A phenylalanine sits near the middle of this binding site, its flat, greasy ring exposed on a target helix. It belongs to bacterial rubrerythrin. A second phenylalanine lies close by on another helix, and next to them runs a strand with an open edge. Around this oily center the surface turns polar, with lysines on one side and serines, an arginine and a tyrosine on the other. The binder was a minibinder of 64 residues. Each effect described here rests on how a structure prediction model scored the interface; the structures too were computed, and nothing was measured.

Target, bacterial rubrerythrin (possibly one domain of it): MGKLKGTETEKNLLAAFAGESQARSRYTYFASVAKKEGYEQIRAIFQETADNELEHAKRFFKLLEGGEVEIQASYPAGMIGNTAQNLEAAAEGELLEWGTIYKEAAEVARNEGFEHVAVQFEEIAKVEMQHETRFRKLLDNLKSGKVFKRDEKVAWHCRNCGYVLESKSAPSKCPACDHPQAYFQLKPVNY
Starting binder: SDDDDEDRFLAGLSFAVSLLGNKPNGGTIKVKAPDDSESLTTEEMIDLFDLDDDSKEKFRKYMS

Computed backbone of the complex, before any changes:
């Protein structure tokens, strides 16, 4: 196994660090837009995803084997739009990462003899695929008018105070804490 | 823990790289990797990353 310095794998790790860092920053801005537009669940998911990208950036950096490195960044081409546009842009970026960039980076790493790096690109790509899936689901809900309304009675949960009620539509205000509809989401069941 | 100091450094580096990416011509940061140097202050990171004046203020706010 050769040294990492000067390889395409080193270049791919540095590019991945920069790309994850830029995605983290963009998702923080997308979260702010979602808050302003009255989508507190989507705001929280953008922020959670931004936090995930920082962890991925740190992971890629820690795979470097020492010496001086040069990290290049260029101006991002993407714009900050409304939440629907931002969800679509986020989903497209995640697809590009897991479906192309990290898949090819893993192949290069394996070909250069860095099996542990190849595995890391592949495992992080699995996370990016889940990010894409979640962004597209939120986008579908937004485009179809299902963020606060469903075709049948469902349990709605207030993110601010925990109040739960069953209805087709999230209420305009939480009956318990008086916070607006923006704070409602489907009741999560992750236990 | 020692991991907290490294995490703070990498969060700062990641943020600095994102600031460079937002500039019209981008930019470059040189660091040693992996580096287990002990806790750098915010001002030491600013010097290490060679941030311009506009980026320094944003970086200080982020790290505060």
């Amino acid at each position: 196994m050769g040294k990492l310095k000067g390889t395409e794998t080193e270049k791919n790790l540095l590019a991945a660090f920069a790309g994850e860092s830029q995605a983290r920053s963009r998702y923080t801005y997308f979260a702010s837009v979602a808050k302003k537009e009255g989508y507190e669940q989507i705001r929280a998911i953008f922020q959670e995803t931004a936090d995930n990208e920082l962890e991925h950036a740190k992971r890629f950096f820690k795979l470097l084997e020492g010496g001086e490195v040069e990290i290049q960044a260029s101006y991002p081409a993407g714009m900050i739009g409304n939440t629907a546009q931002n969800l679509e842009a986020a989903a497209e970026g995640e697809l590009l990462e897991w479906g192309t960039i990290y898949k090819e980076a893993a192949e290069v790493a394996r070909n250069e003899g860095f099996e542990h790096v190849a595995v890391q690109f592949e495992e992080i790509a699995k996370v990016e695929m889940q990010h894409e899936t979640r962004f597209r689901k939120l986008l579908d809900n937004l485009k179809s008018g299902k963020v606060f309304k469903r075709d049948e009675k469902v349990a709605w949960h207030c993110r601010n105070c925990g109040y739960v009620l069953e209805s087709k539509s999230a209420p305009s205000k939480c009956p318990a804490c008086d916070h607006p509809q923006a704070y409602f989401q489907l009741k999560p069941v992750n236990y | 823990s020692d991991d907290d100091d490294e995490d703070r450094f990498l969060a700062g580096l990641s943020f600095a790289v994102s600031l460079l990416g937002n500039k019209p011509n981008g930019g470059t940061i040189k660091v040693k990797a992996p580096d287990d140097s002990e806790s750098l202050t915010t001002e030491e990171m600013i010097d290490l990353f060679d941030l311009d004046d506009d980026s320094k203020e944003k970086f200080r706010k982020y790290m505060s």

The central ring is the target's F61, and its partner is F17. In the starting model, the binder's first helix lay across both. Its L10, L13 and V17 faced the oily patch formed by F17, F61 and I71, while D7 paired its negative charge with the target's K58 and K62. Further along the same helix, S14 made an H-bond to S21. The binder's first strand, residues 27 to 31, ran beside the target's strand and joined it through backbone H-bonds to V69, I71 and A73. This starting design was the first reference; after that, the reference was always the best design so far.

The first variant carried V17L, a swap in the middle of helix 1. As for V17L, the binder was predicted to end up binding much worse. V17 had nestled against the target's F17, A18, S21 and I71. With leucine there, the model no longer placed the side chain with confidence, so its new contacts can't be read. Leucine is slightly larger than valine, and a likely reason is that this snug spot had no room for the extra bulk. The reference stayed as it was.

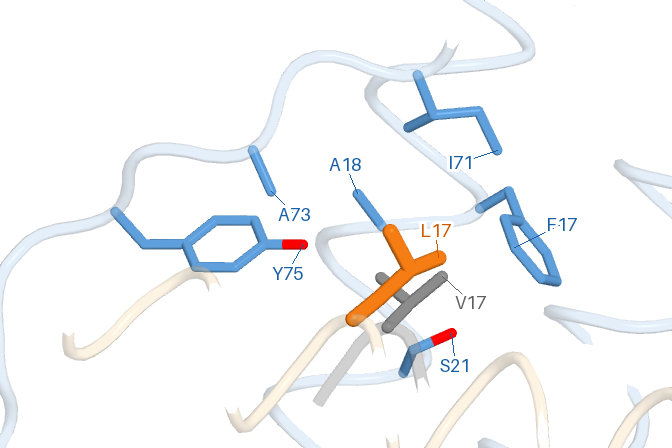
Close-up of V17L, with the old side chain in gray, the new one in orange and the target's F17, A18, S21, I71, A73 and Y75 in blue. These views use one predicted model apiece and draw its polar contacts as dashes; some don't hold up in repeat predictions, and the text doesn't count them.

The next variant carried P34D, in the loop after the binder's first strand. Binding of this binder to the target, given P34D, was predicted to rise. Neither the old proline nor the new aspartate held a steady contact with the target in these models. The differences appeared nearby: the binder's E6 formed a salt bridge with K62, K32 touched G67, and A33 touched G66. Those additions fit a better interface, but they don't show how the swap produced them. P34D was carried forward, and the design containing it became the reference.

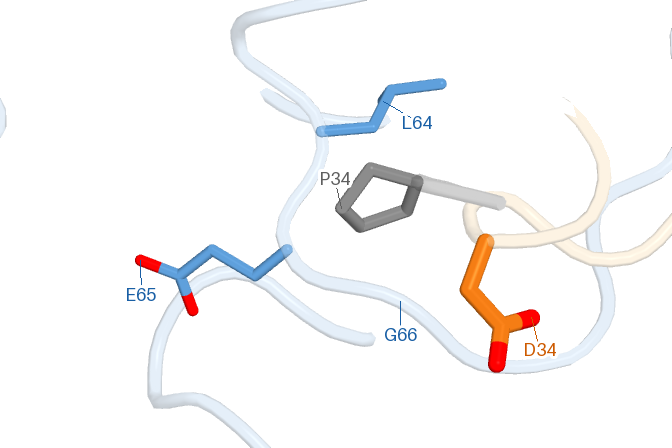
Close-up of P34D, with the target's L64, E65 and G66.

Then came S14M, on the face of helix 1 that looks toward the target's S21. The predicted change in binding for S14M was a decrease. S14 had touched F17 and made its H-bond to S21. Methionine kept the contact with F17 and reached S21, R24, L54 and A57 as well, but it gave up the H-bond. A33 gained a contact with V69, while E6 and L10 lost their contacts with K62, and K32 lost G67. More contact did not mean a better score here, perhaps because the long side chain crowded a place that suited a small one. The reference was kept.

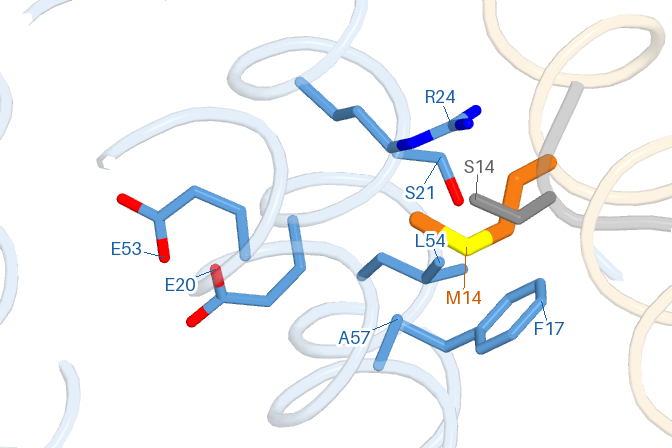
Close-up of S14M on the reference of that moment, with the target's F17, E20, S21, R24, E53, L54 and A57.

P24L changed the loop between the binder's first helix and first strand. By the model's account, P24L seemed to hurt binding. The proline had made only a slight contact with the target's Y75, and leucine made no steady one. Away from the swap, the binder's D36 lost its contact with F61. Contacts this small explain little of the result. The swap was not kept.

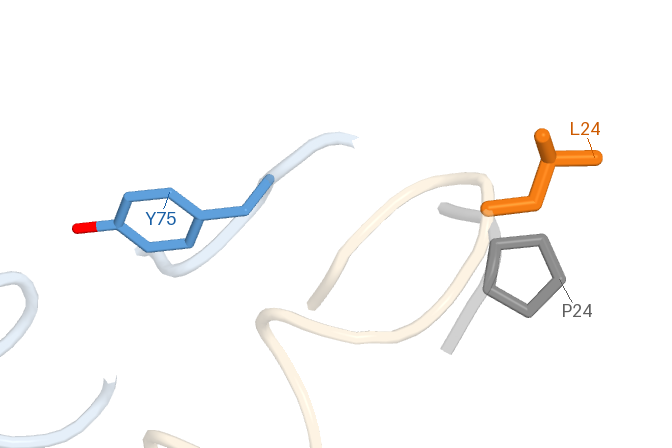
Close-up of P24L, with the target's Y75.

L10Y put an aromatic side chain on helix 1, over the target's F61 and its neighboring lysines. As for L10Y, the binder was predicted to end up binding far worse. The tyrosine touched the same three residues as the leucine had: K58, F61 and K62. What changed lay around it, where E6 lost its contact with K62, S14 lost F17 and K32 lost G67. Tyrosine is bulkier than leucine and carries a polar hydroxyl, so it may have fitted less well in the same space. The reference did not change.

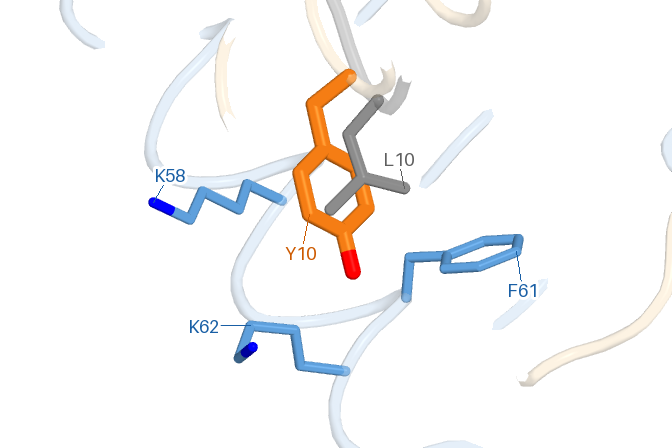
Close-up of L10Y, with the target's K58, F61 and K62.

N22E fell at the far end of helix 1, beside the target's Y29. Binding of this binder to the target, given N22E, was predicted to rise. The asparagine had made an H-bond to Y29. The glutamate kept that bond and also lay against the tyrosine, which its greater length may have allowed. This came despite losses elsewhere, as E6 gave up its salt bridge with K62 and D36 its contact with F61. N22E was carried forward alongside P34D, and the two together formed the new reference.

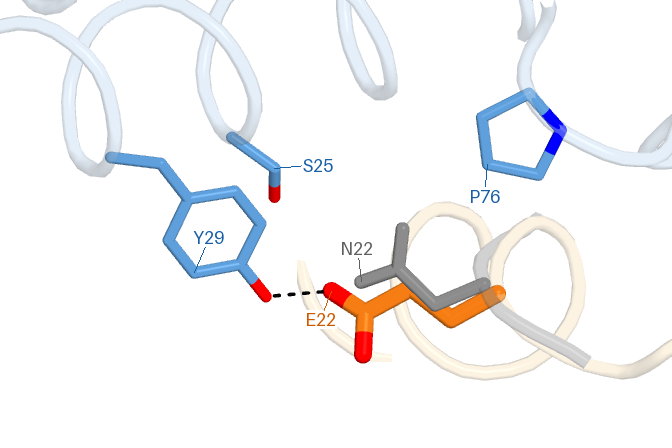
Close-up of N22E, with the target's S25, Y29 and P76.

S14M was then tried again, this time with N22E in place. The predicted change in binding for S14M was once more a decrease, and against this reference a large one. Methionine again touched F17, S21, R24, L54 and A57, and again lost the H-bond to S21. The surroundings shifted both ways: the E6 salt bridge with K62 returned, L10 reached F17 and T28 made an H-bond to Q72, but E6 and L10 lost their contacts with K62, and E22 no longer lay against Y29. Crowding by the larger side chain remains a fair guess. The serine stayed.

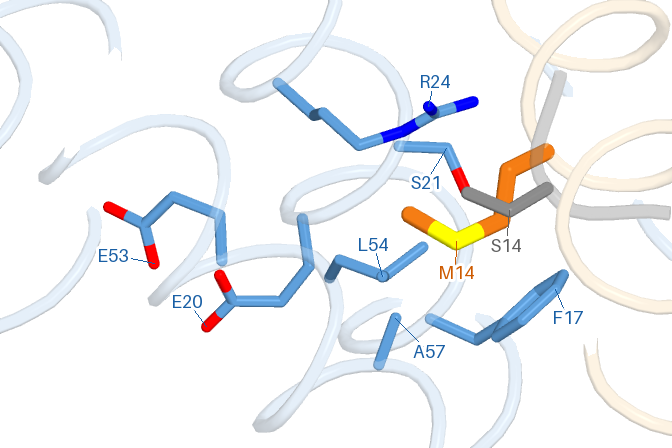
Close-up of S14M on the reference containing N22E, with the target's F17, E20, S21, R24, E53, L54 and A57.

S18N came one helical turn further on, opposite the target's S25. In the prediction, S18N seemed to hurt binding. Serine had made an H-bond to S25, and asparagine kept it while adding contact with the same residue. Since the polar bond survived, the cost may have come from the larger side chain. The reference kept its serine.

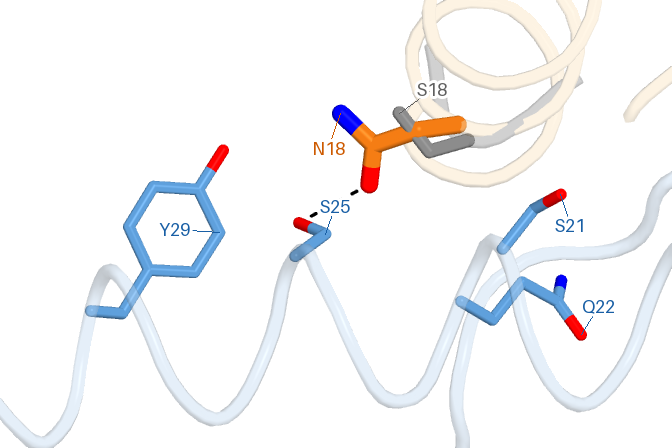
Close-up of S18N, with the target's S21, Q22, S25 and Y29.

G27W placed the largest natural side chain where there had been none, at the start of the binder's strand. As for G27W, the binder was predicted to end up binding far worse. The backbone H-bond to the target's A73 survived, and the tryptophan touched A18, I71, A73 and Y75. Meanwhile, L13 and V17 both lost their contacts with I71. The big ring system probably pushed into space that those two residues had been using. The glycine was retained.

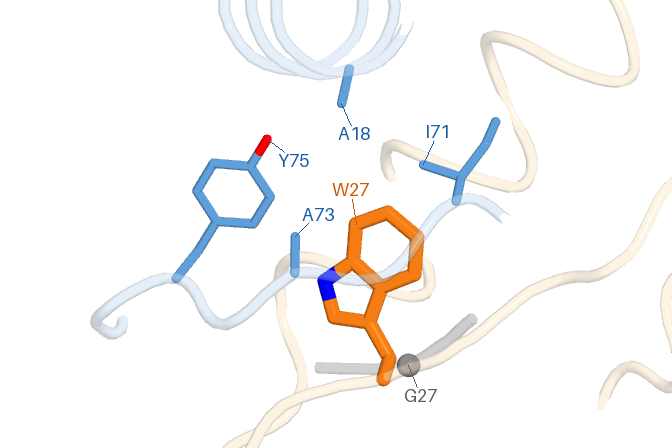
Close-up of G27W, with the target's A18, I71, A73 and Y75.

P24K returned to the loop near Y75. Binding of this binder to the target, given P24K, was predicted to stay about level. Lysine kept the same slight contact with Y75 that the proline had made, which fits the small effect. With no clear gain, the swap was not carried forward.

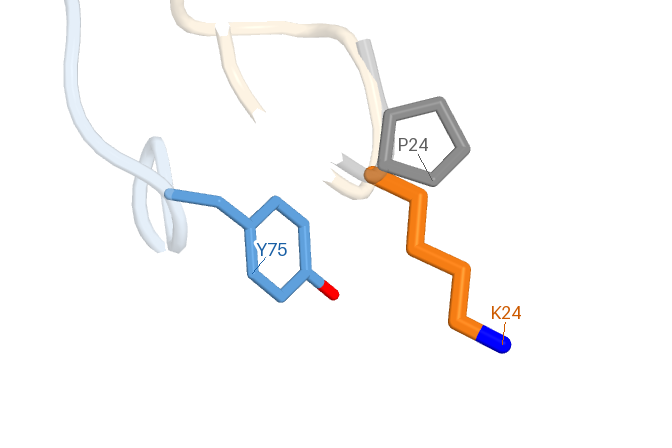
Close-up of P24K, with the target's Y75.

S14N offered a polar alternative at position 14. The predicted change in binding for S14N was a large decrease. Asparagine kept the H-bond to S21, added one to R24, and touched S21 and L54, but it lost the contact with F17. Saving the H-bond was therefore not enough. Like methionine, asparagine is larger than serine, so size is the explanation that suits both swaps. The reference held.

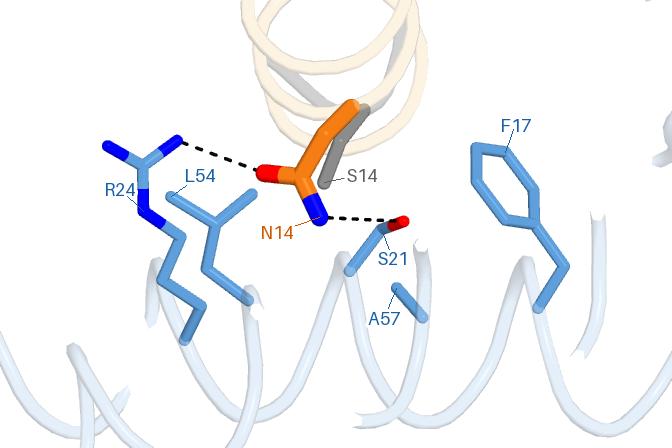
Close-up of S14N, with the target's F17, S21, R24, L54 and A57.

P24D put a negative charge in the same loop. Going by the prediction, P24D seemed to hurt binding badly. The aspartate made no steady contact with the target, so the slight touch on Y75 was gone, as it had been with leucine. Losing so little hardly accounts for so large a drop, and the contacts offer no better reason. The proline stayed.

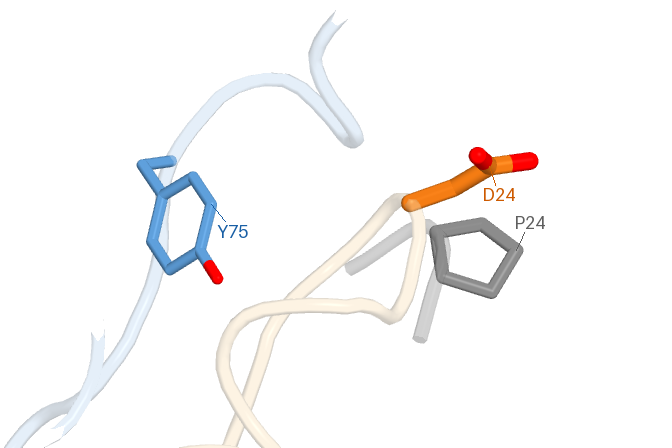
Close-up of P24D, with the target's Y75.

L13W went into the heart of the oily patch. As for L13W, the binder was predicted to end up binding far worse. The leucine had touched F17, F61 and I71 together. The model gave no reliable placement for the tryptophan, so its contacts can't be compared. Tryptophan is much larger than leucine and may simply have been too big for the gap. The swap was dropped.

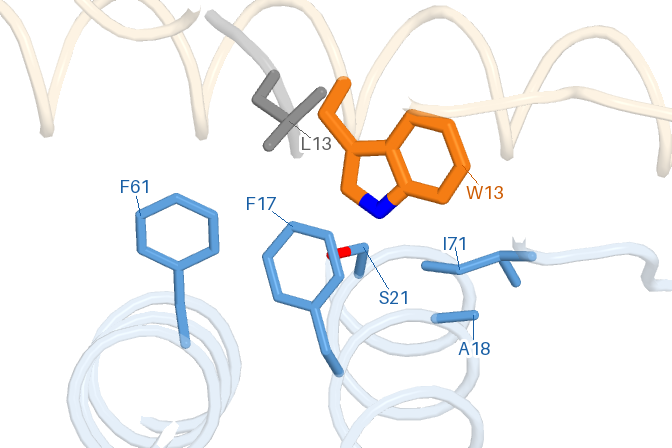
Close-up of L13W, with the target's F17, A18, S21, F61 and I71.

A33R changed the loop residue just before D34. Binding of this binder to the target, given A33R, was predicted to stay about level. The alanine had touched F61, L64, G66 and V69, with backbone H-bonds to G66 and G67. Arginine kept only the contact with F61 and the backbone bond to G67, while V17 lost F17 and V31 lost F61. The contacts don't show what made up for these losses. The alanine was kept.

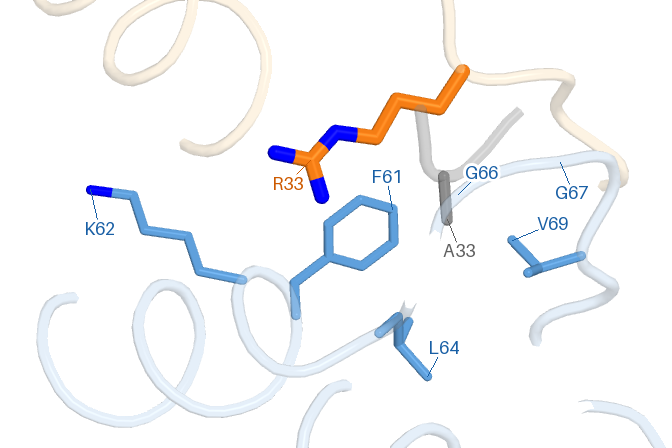
Close-up of A33R, with the target's F61, K62, L64, G66, G67 and V69.

D7Y replaced the acid facing the target's two lysines. The predicted change in binding for D7Y was a decrease. The aspartate's salt bridges with K58 and K62 disappeared, and the tyrosine touched L54 instead. L10 also lost K62, and V17 lost F17. Losing a negative charge beside two positive ones is a plausible reason. The aspartate remained.

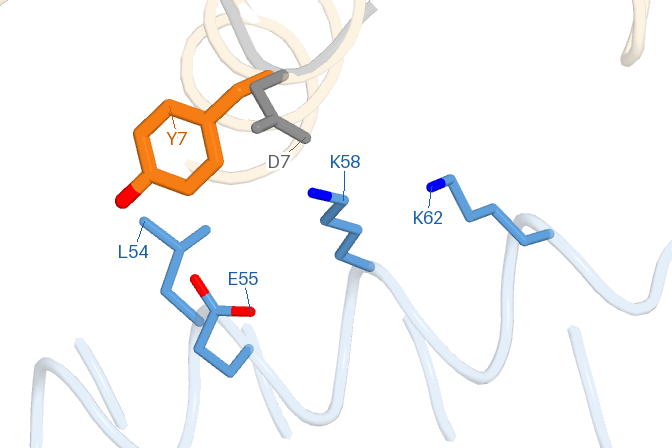
Close-up of D7Y, with the target's L54, E55, K58 and K62.

S18Q tested a longer polar side chain opposite S25. On the model's evidence, S18Q seemed to hurt binding. Glutamine touched S25 but lost the serine's H-bond to it. E22 made an H-bond to S25 instead, and D7 lost its salt bridge with K58. As with asparagine, the added size may have been the problem. The reference was unchanged.

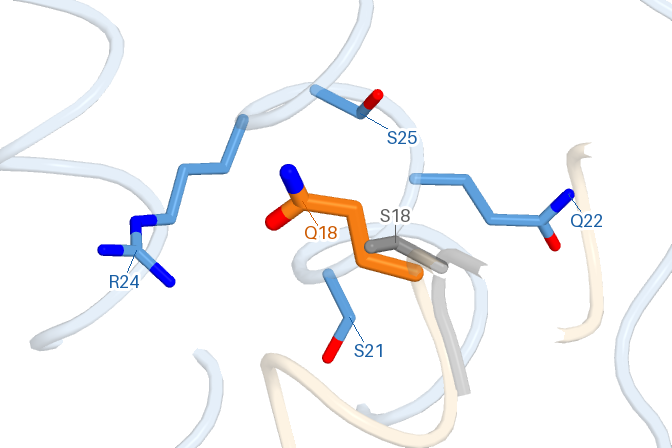
Close-up of S18Q, with the target's S21, Q22, R24 and S25.

The best design overall was thus the start plus P34D and N22E, and it was predicted to bind far better than the start. In its model, D34 made an H-bond to the backbone of G67, and E22 kept both its H-bond to Y29 and its contact with that ring.

Final binder: SDDDDEDRFLAGLSFAVSLLGEKPNGGTIKVKADDDSESLTTEEMIDLFDLDDDSKEKFRKYMS

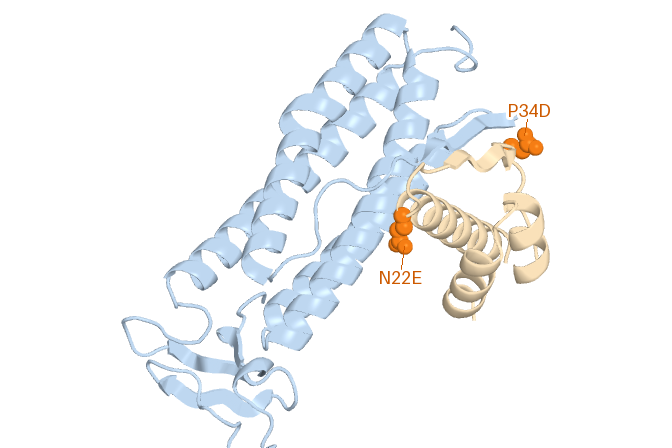
The whole final complex, with the target in pale blue, the binder in pale orange and the side chains that differ from the start as orange spheres.

What this target wants, as far as the predictions go, is a closely fitted helix beside a paired strand. Over F17, F61 and I71, they favored leucine at 10 and 13 and valine at 17; every larger side chain tried there scored far worse, while smaller ones went untested. Facing K58 and K62, they favored an acid at 7. E6 probably helps in the same way, but it was never swapped.

Along the polar side of the helix, they favored serine at 14 and 18, since each larger replacement lost ground even when an H-bond survived. At 22, glutamate suited Y29 better than asparagine did. In the strand, glycine at 27 left room for its neighbors, and the backbone pairing with V69, I71 and A73 is worth protecting.

The loops are harder to read. Aspartate at 34 was favored over proline, position 33 accepted arginine without clear gain or loss, and position 24 took lysine but not leucine or aspartate. The main thing to avoid is added bulk on the buried face of the helix or at the start of the strand: in these models, extra contacts there did not make up for a poorer fit.